Improving a minibinder against a HicB antitoxin

The target is a HicB family antitoxin from Desulfovibrio, part of a type II toxin-antitoxin system. Its site combines beta strands, an adjoining loop and a helical face, and a 76-residue minibinder meets it with its own strands and a helix.

Target sequence: MRFPVVIHTDNNVDFGIFLPDIPGVFSGGHSIEECLANVQEAVEMVCEAKGLKELPEPSPLAEVLASDGAKDGWVMMADIDTGFLNNRVVRISLSVPEYLLPRIDKRAHQAGMTRSAYMVQAALA

Starting binder: MMEFEIEEIKEGDKVRFKAKITVKKGDKERRFYAPILTADIDENGEIIDPKFEKEKQERIELFKKMALRYFDRFNR

Predicted structure:
Amino acid sequence: MRFPVVIHTDNNVDFGIFLPDIPGVFSGGHSIEECLANVQEAVEMVCEAKGLKELPEPSPLAEVLASDGAKDGWVMMADIDTGFLNNRVVRISLSVPEYLLPRIDKRAHQAGMTRSAYMVQAALA
Amino acid sequence: MMEFEIEEIKEGDKVRFKAKITVKKGDKERRFYAPILTADIDENGEIIDPKFEKEKQERIELFKKMALRYFDRFNR
């Protein structure tokens, strides 16, 4: 889903991003690009904290541009992946070299995870 | 008044820092959530980047400043 984001900076070195439609989301960084890269995690944090099962409808860009929240800043559109709200588990089959499986399991155990959870985390790191 | 909480989460060879700020002004209360930084950790669980603590504090201060700004923008 595409949401308007509001961007502010006082010094053109540090930037903050806020989403008018998802209150409580913040992403900060040393560039707008860095802030945008981290906004997905911030949205997921708010959804978890508030127990949201769906996102609200995005506000029209023109309404956000006219809002008090956008004063002294600027507005962009950000893509938010809503896939994290769908927690359906699927089964997959993998072929791995036999000698590597104990090594994977050792790393999973050291991280306090199941094999599948560890493999997912490692692939997405 | 402002309450600040930071959570350290170890995930394999990484540690993530996430923060929550609660701002209270009069009878209104707002909560803000942000990822702060992620760091690589060594086999002893120590953060590898020697500049990490300075960068973490800078991002925390940015988050605190911006939470107060956004709170005022929502009070109207």

All structures and binding effects described here are predicted by computation, and none is measured. Each variant is built on the current lead, the best design so far, and compared with it. Changes are always in the binder.

The first variant is Glu11Ser/Phe63Arg. Glu11 only grazes the target's Gln121, while Phe63, on the binder's helix, rests against the target's Phe26. The pair is predicted to weaken binding. No reliable complex emerges, perhaps because a charged arginine is a poor partner for an aromatic ring, though the two changes cannot be separated.

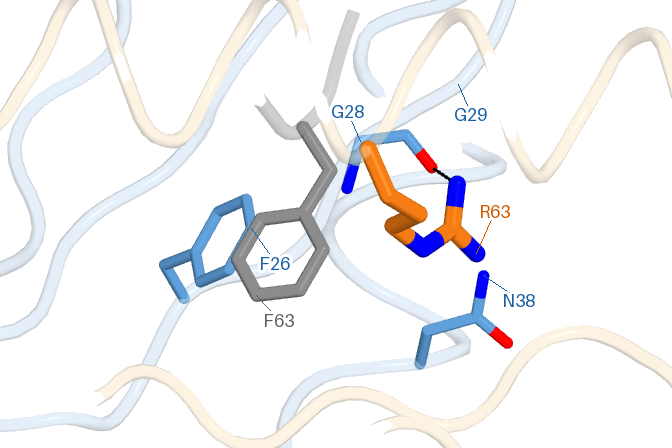
Phe63Arg near the target's Phe26, Gly28, Gly29 and Asn38, with the old side chain in gray, the new one in orange and target residues in blue. Each close-up shows one of several predicted models, with close polar atoms joined by dashes; the text goes by what most predictions agree on, which may be fewer bonds.

In Glu8Arg/Arg59Lys, Glu8 has no lasting target contact and Arg59 forms a salt bridge with the target's Glu34. Predicted binding is about the same, and the starting design stays the lead. Arg8 also remains out of contact, and Lys59 keeps the bridge, suggesting that either positive side chain serves.

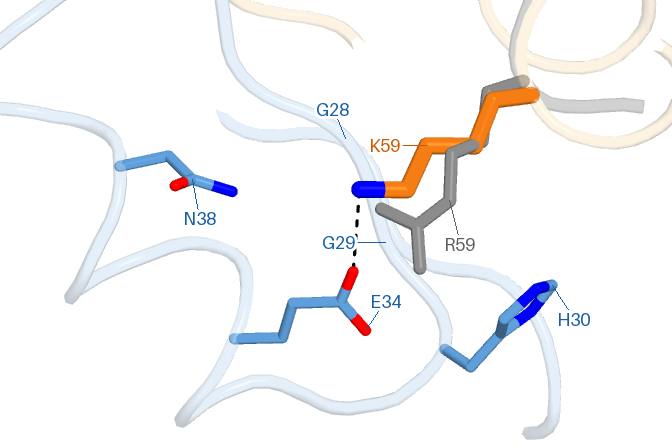
Arg59Lys with the target's His30, Glu34 and Asn38.

Ala34Tyr/Arg73Asn alters a strand alanine touching the target's Phe26 and a helix arginine that meets the target's Gly69 and hydrogen-bonds to its Lys71 backbone. This variant is expected to be a much weaker binder. Its placement is uncertain: tyrosine may be too bulky for the alanine's space, and asparagine may be too short to replace arginine.

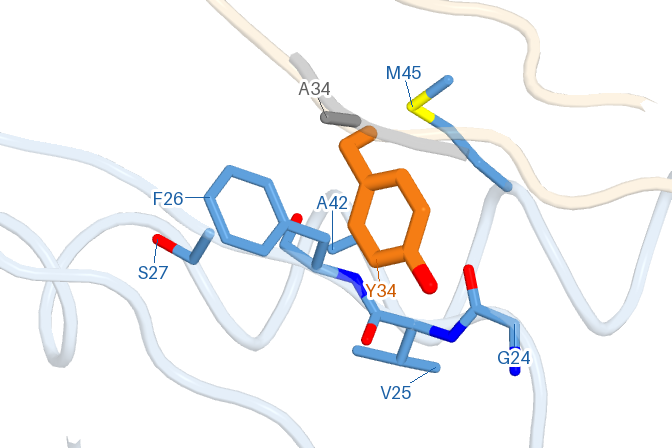
Ala34Tyr, laid onto the earlier design's pose, near the target's Val25, Phe26 and Met45.

Lys18Arg changes a strand residue lying against the target's Met45. It is predicted to strengthen binding and becomes the current lead. Arg18 keeps that contact and adds salt bridges to the target's Glu41 and Glu48. Its broad guanidinium group probably spans these acids better than lysine's single amine.

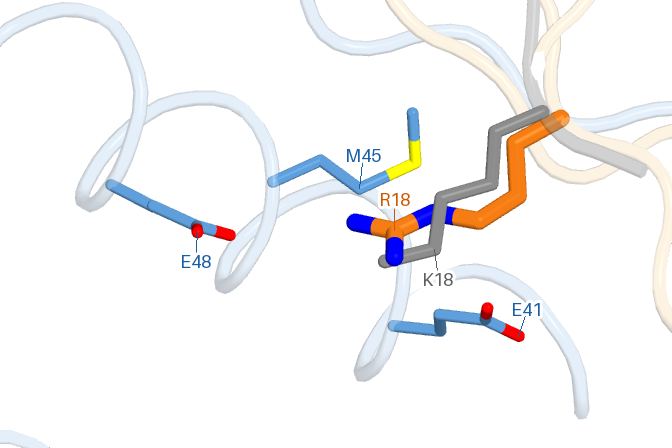
Lys18Arg with the target's Glu41, Met45 and Glu48.

Arg18Lys/Phe74Gln reverses that change and replaces a ring touching the target's Phe18 and Pro23. The result is a far poorer predicted binder, with no dependable pose. Since the starting design docks with Lys18, putting polar glutamine on a hydrophobic patch probably adds to the cost of giving up arginine.

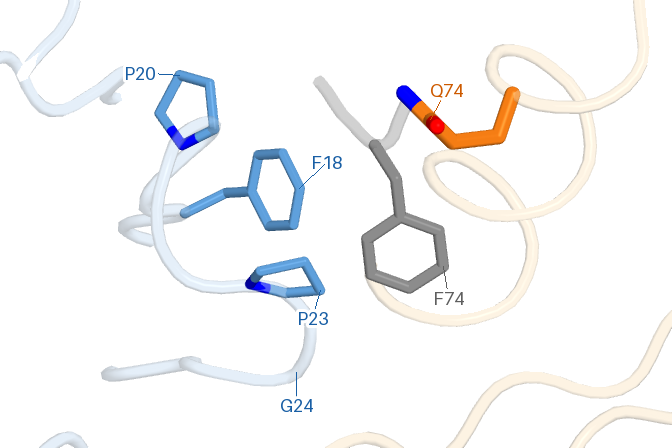
Phe74Gln, laid onto the earlier design's pose, beside the target's Phe18, Pro20 and Pro23.

Next comes Arg30Gln/Pro35Leu. Arg30 makes no stable contact, and Pro35 sits against the target's Glu41, Ala42 and Met45. This design is expected to be a stronger binder and takes over as lead. Leu35 touches the target's Asn38 and Glu41, the binder's Arg16 and Arg18 settle against that glutamate, and Gln30 just brushes the target's Pro23 and Gly24. Leucine may suit the strand better than proline, but neither change is tested alone.

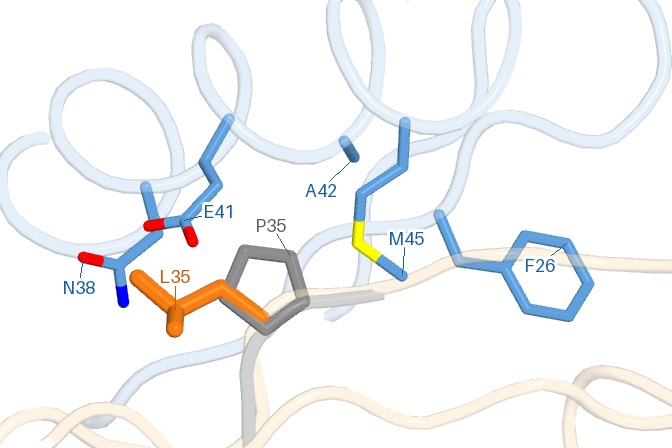
Pro35Leu with the target's Asn38, Glu41, Ala42 and Met45.

Met66Phe replaces a helix residue resting on the target's Gly16 and Phe26. Predicted binding hardly moves, so the lead is unchanged. The ring additionally reaches the target's His8 and Phe15, but the binder's Phe32 and Arg59 lose contacts, which may offset the gain.

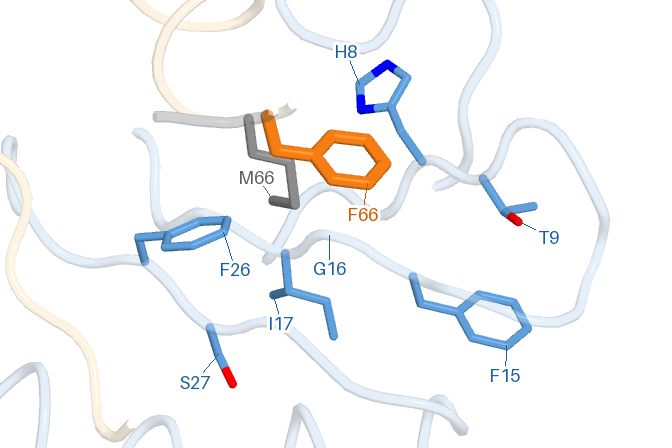
Met66Phe among the target's His8, Phe15, Gly16 and Phe26.

Arg31Glu/Glu58Asp involves two peripheral residues, which skim the target's Gly24 and His30, respectively. The variant is expected to bind about as well as the lead and is set aside. Glu31 stays marginal and Asp58 has no lasting contact, so there seems little to gain or lose.

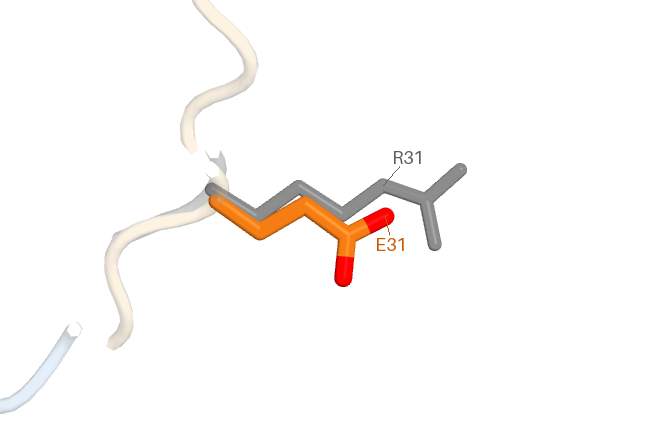
Arg31Glu, with no target residue close enough to be drawn.

In Phe63Met/Arg69Pro, Phe63 covers the target's Phe26, Ser27 and Gly28, while Arg69 touches the target's His8 and pairs with its Asp10. These changes are predicted to weaken binding. Met63 retains only Phe26, and Pro69 loses both partners. Reduced coverage, the missing salt bridge and proline's tendency to disrupt helices could all contribute.

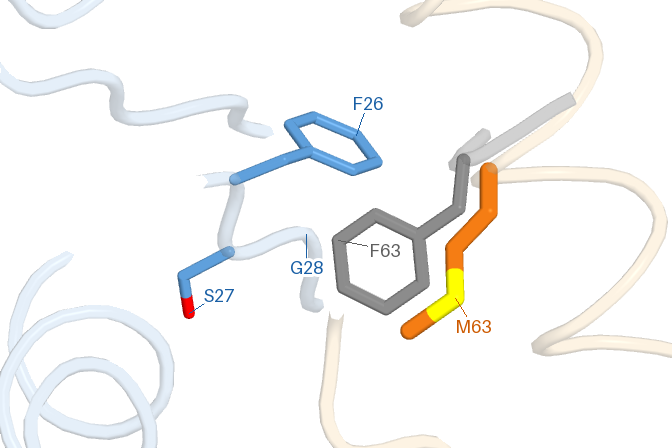
Phe63Met with the target's Phe26, Ser27 and Gly28.

Tyr33His/Phe74Tyr exchanges two rings. Tyr33 makes backbone hydrogen bonds with the target's Gly24 and Phe26 and leans on its Met45, Val46 and Ala49, while Phe74 meets the target's Phe18. A poorer predicted binder results. His33 keeps the backbone bonds but loses Ala49, and the binder's Arg18 loses its bridge to Glu48. Tyr74 touches the target's Phe18 and Pro23, so the smaller, more polar histidine is the likelier cause.

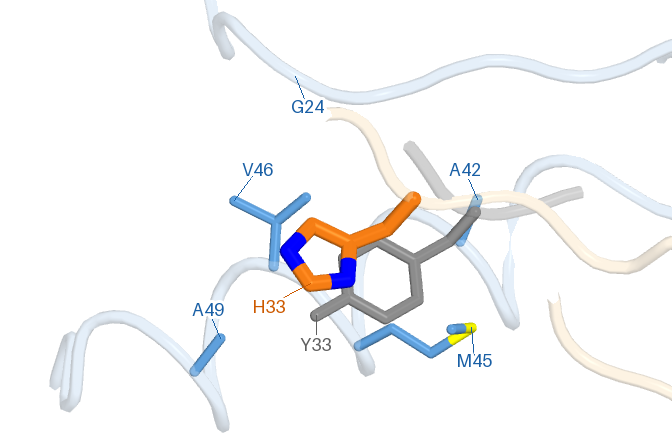
Tyr33His with the target's Gly24, Met45, Val46 and Ala49.

Glu58Arg reverses the charge of a residue at the fringe of the target's His30. It has no clear effect on predicted binding and is not kept. Arg58 does form a salt bridge with the target's Asp14, but such a pair may be worth little at an edge where water competes.

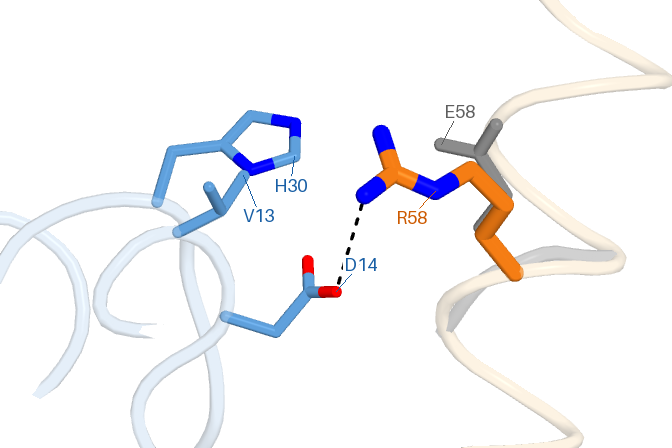
Glu58Arg near the target's Val13, Asp14 and His30.

Arg69Pro/Phe74Ile replaces the arginine meeting the target's His8 and Asp10, along with the ring on the target's Phe18. Binding is predicted to weaken greatly, and no trustworthy pose is found. The earlier proline variant still docks, so the damage may come from disturbing the helix while also shrinking a contact near its end.

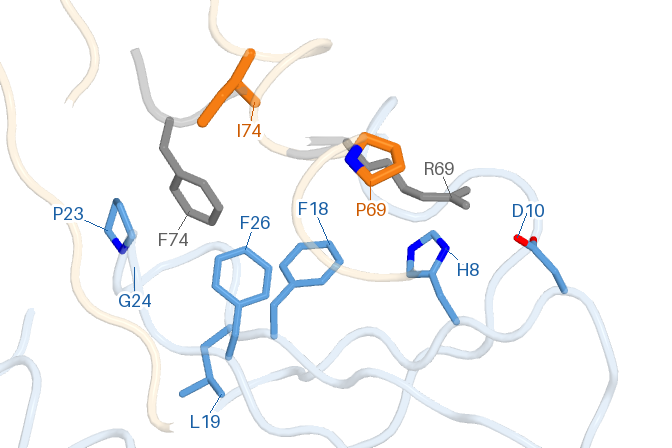
Arg69Pro/Phe74Ile with the target's His8, Asp10, Phe18 and Pro23.

Leu35Ile/Tyr70Arg changes the leucine beside the target's Asn38 and Glu41 and the tyrosine against the target's Phe18 and Phe26. A much weaker binder is expected. The complex cannot be modelled with confidence. Placing a charge between aromatic rings is the more drastic change, although isoleucine's branching could also matter.

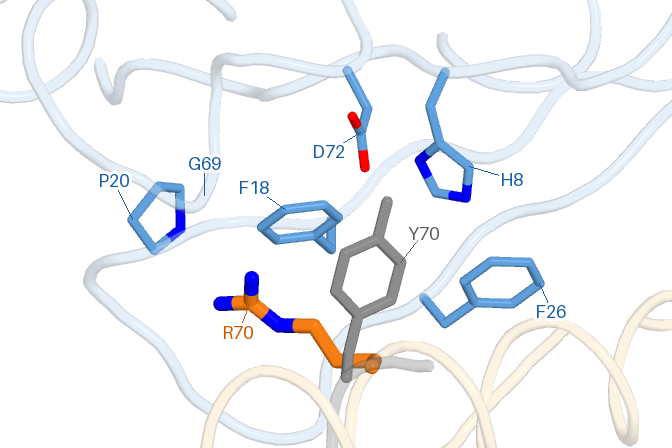
Tyr70Arg near the target's His8, Phe18 and Phe26.

In Lys10Arg/Arg18Tyr, Lys10 has no regular partner, whereas Arg18 touches the target's Met45 and bridges its Glu41 and Glu48. This is a far poorer predicted binder. Arg10 stays out of contact, and Tyr18 still touches Met45 and hydrogen-bonds to Glu41, but both salt bridges vanish. The acidic patch appears to want a positive charge.

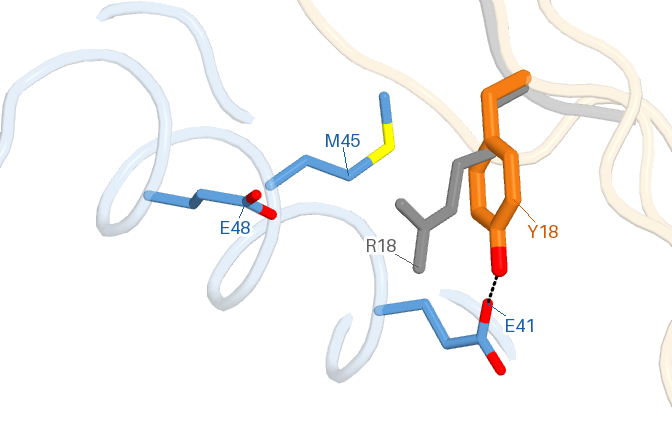
Arg18Tyr with the target's Glu41, Met45 and Glu48.

Glu58Asp/Leu62Ile alters two light contacts, Glu58 with the target's His30 and Leu62 with the target's Phe15, Gly28 and Gly29. Together they are predicted to strengthen binding, giving a new lead. Asp58 and the binder's Arg59 now lie against His30, Ile62 meets the target's Asp14 and Gly29, and Arg73 gains hydrogen bonds to the target's His8 and Gly69. The helix may seat better overall. Asp58 brings no gain in its earlier pairing, which hints at isoleucine without isolating it.

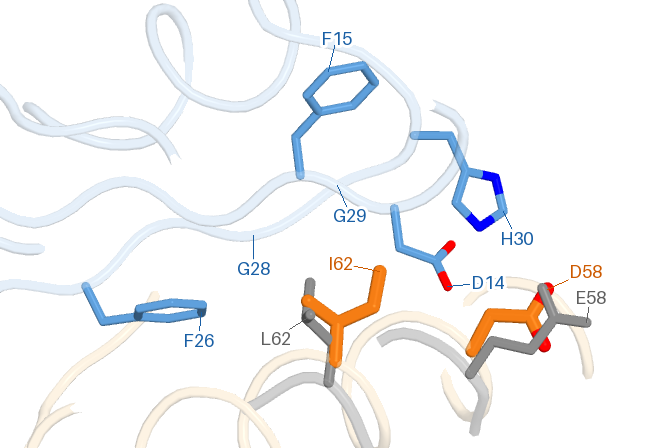
Glu58Asp/Leu62Ile with the target's Asp14, Gly28, Gly29 and His30.

Met66Phe/Ala67Ile enlarges two neighbors: Met66, now touching the target's His8 and Phe26, and Ala67, which has no consistent contact. The variant is a better predicted binder and becomes the lead. Phe66 spreads over the target's His8, Thr9, Asp14, Phe15, Gly16 and Phe26, and Ile67 also reaches Phe26. Because Phe66 alone makes no difference in an earlier lead, the gain may come from Ile67 or from how the reshaped helix residues fit together.

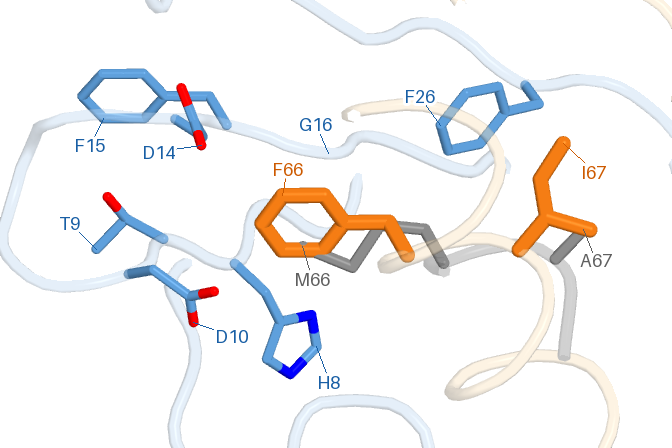
Met66Phe/Ala67Ile with the target's His8, Phe15, Gly16 and Phe26.

In Lys65Arg/Phe74Ile, Lys65 pairs with the target's Asp10 and Asp14, and Phe74 rests on the target's Phe18. Predicted binding is essentially unchanged, and the lead stands. Arg65 preserves both bridges. Ile74 merely skims the target's Gly69, but the binder's Phe32 now touches Phe18, possibly compensating for the missing ring.

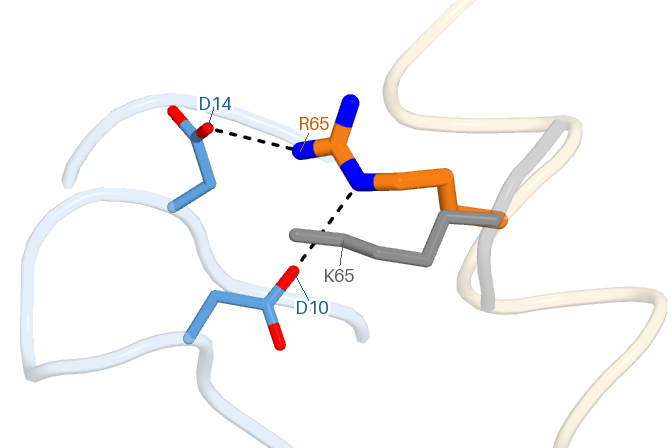
Lys65Arg with the target's Asp10 and Asp14.

Arg31Thr/Leu68Gln changes a residue that grazes the target's Gly24 and another with no persistent contact. The expected binding matches the lead's closely, so neither change is adopted. Thr31 and Gln68 are as peripheral as the residues they replace, which probably explains the tolerance.

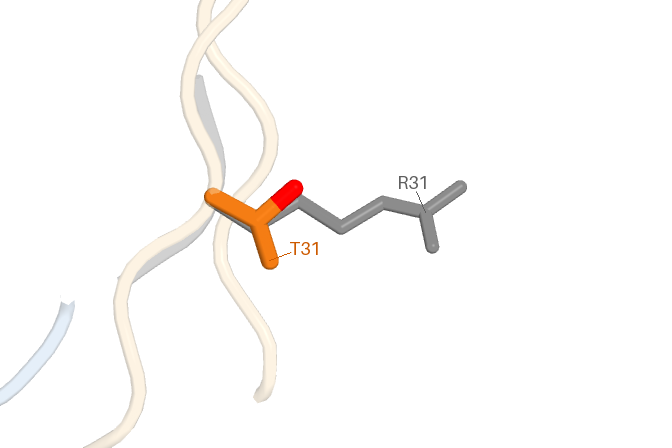
Arg31Thr, with no target residue near enough to show.

Arg59Leu/Tyr70Ile puts aliphatic side chains at two positions. Arg59 hydrogen-bonds to the target's His30 and bridges its Glu34, while Tyr70 lies against the target's Phe18 and Phe26 and hydrogen-bonds to its His8 and Gly16 backbone. The pair is predicted to weaken binding sharply, leaving no convincing pose. Neither replacement can make those polar bonds, and isoleucine lacks tyrosine's flat ring, so both may contribute.

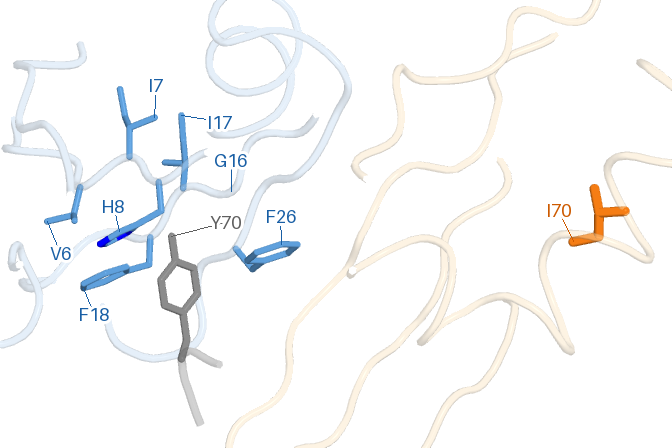
Tyr70Ile, laid onto the earlier design's pose, near the target's His8, Gly16, Phe18 and Phe26.

The best design overall carries Lys18Arg/Arg30Gln/Pro35Leu/Glu58Asp/Leu62Ile/Met66Phe/Ala67Ile. It has a confidently modelled interface and is expected to be a much stronger binder than the starting design.

Final binder: MMEFEIEEIKEGDKVRFRAKITVKKGDKEQRFYALILTADIDENGEIIDPKFEKEKQDRIEIFKKFILRYFDRFNR

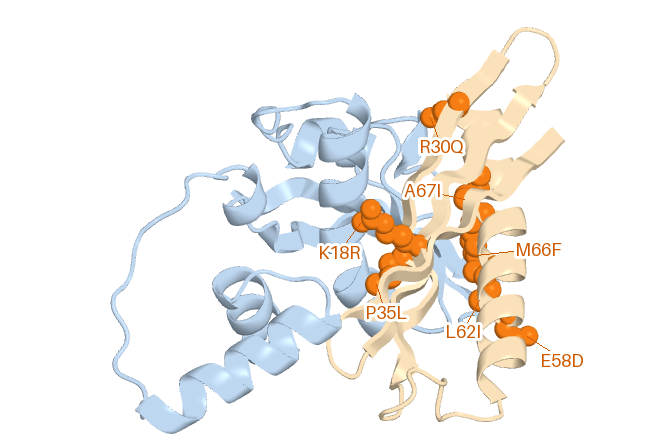
The whole final complex, with the target in pale blue, the binder in pale orange and side chains that differ from the start as orange spheres.

The predictions favor a binder that surrounds the target's Phe26 and neighboring strands with hydrophobic side chains: Phe32, a small Ala34, Ile62, Phe63, Phe66 and Ile67. Tyrosine suits position 70, where it combines ring packing with hydrogen bonds, and position 33, where the backbone pairs with the target's loop and the ring covers its helix. Leu35 fits beside the target's Asn38 and Glu41.

Around this center, the predictions favor positive charges facing the target's acids. The clearest case is Arg18 between the target's Glu41 and Glu48, with Arg16 alongside. Arginine and lysine both serve at position 59, facing the target's Glu34, and at 65, facing its Asp10 and Asp14. The binder's Arg69 and Arg73 add polar contacts further along the helix.

The modelled results argue against charge at binder positions 63 and 70, bulk at 34, histidine at 33, tyrosine at 18, glutamine at 74 and proline within the helix, although each warning rests on paired changes. Peripheral positions such as 8, 31 and 68 tolerate substitution, and an added contact does not by itself guarantee stronger predicted binding.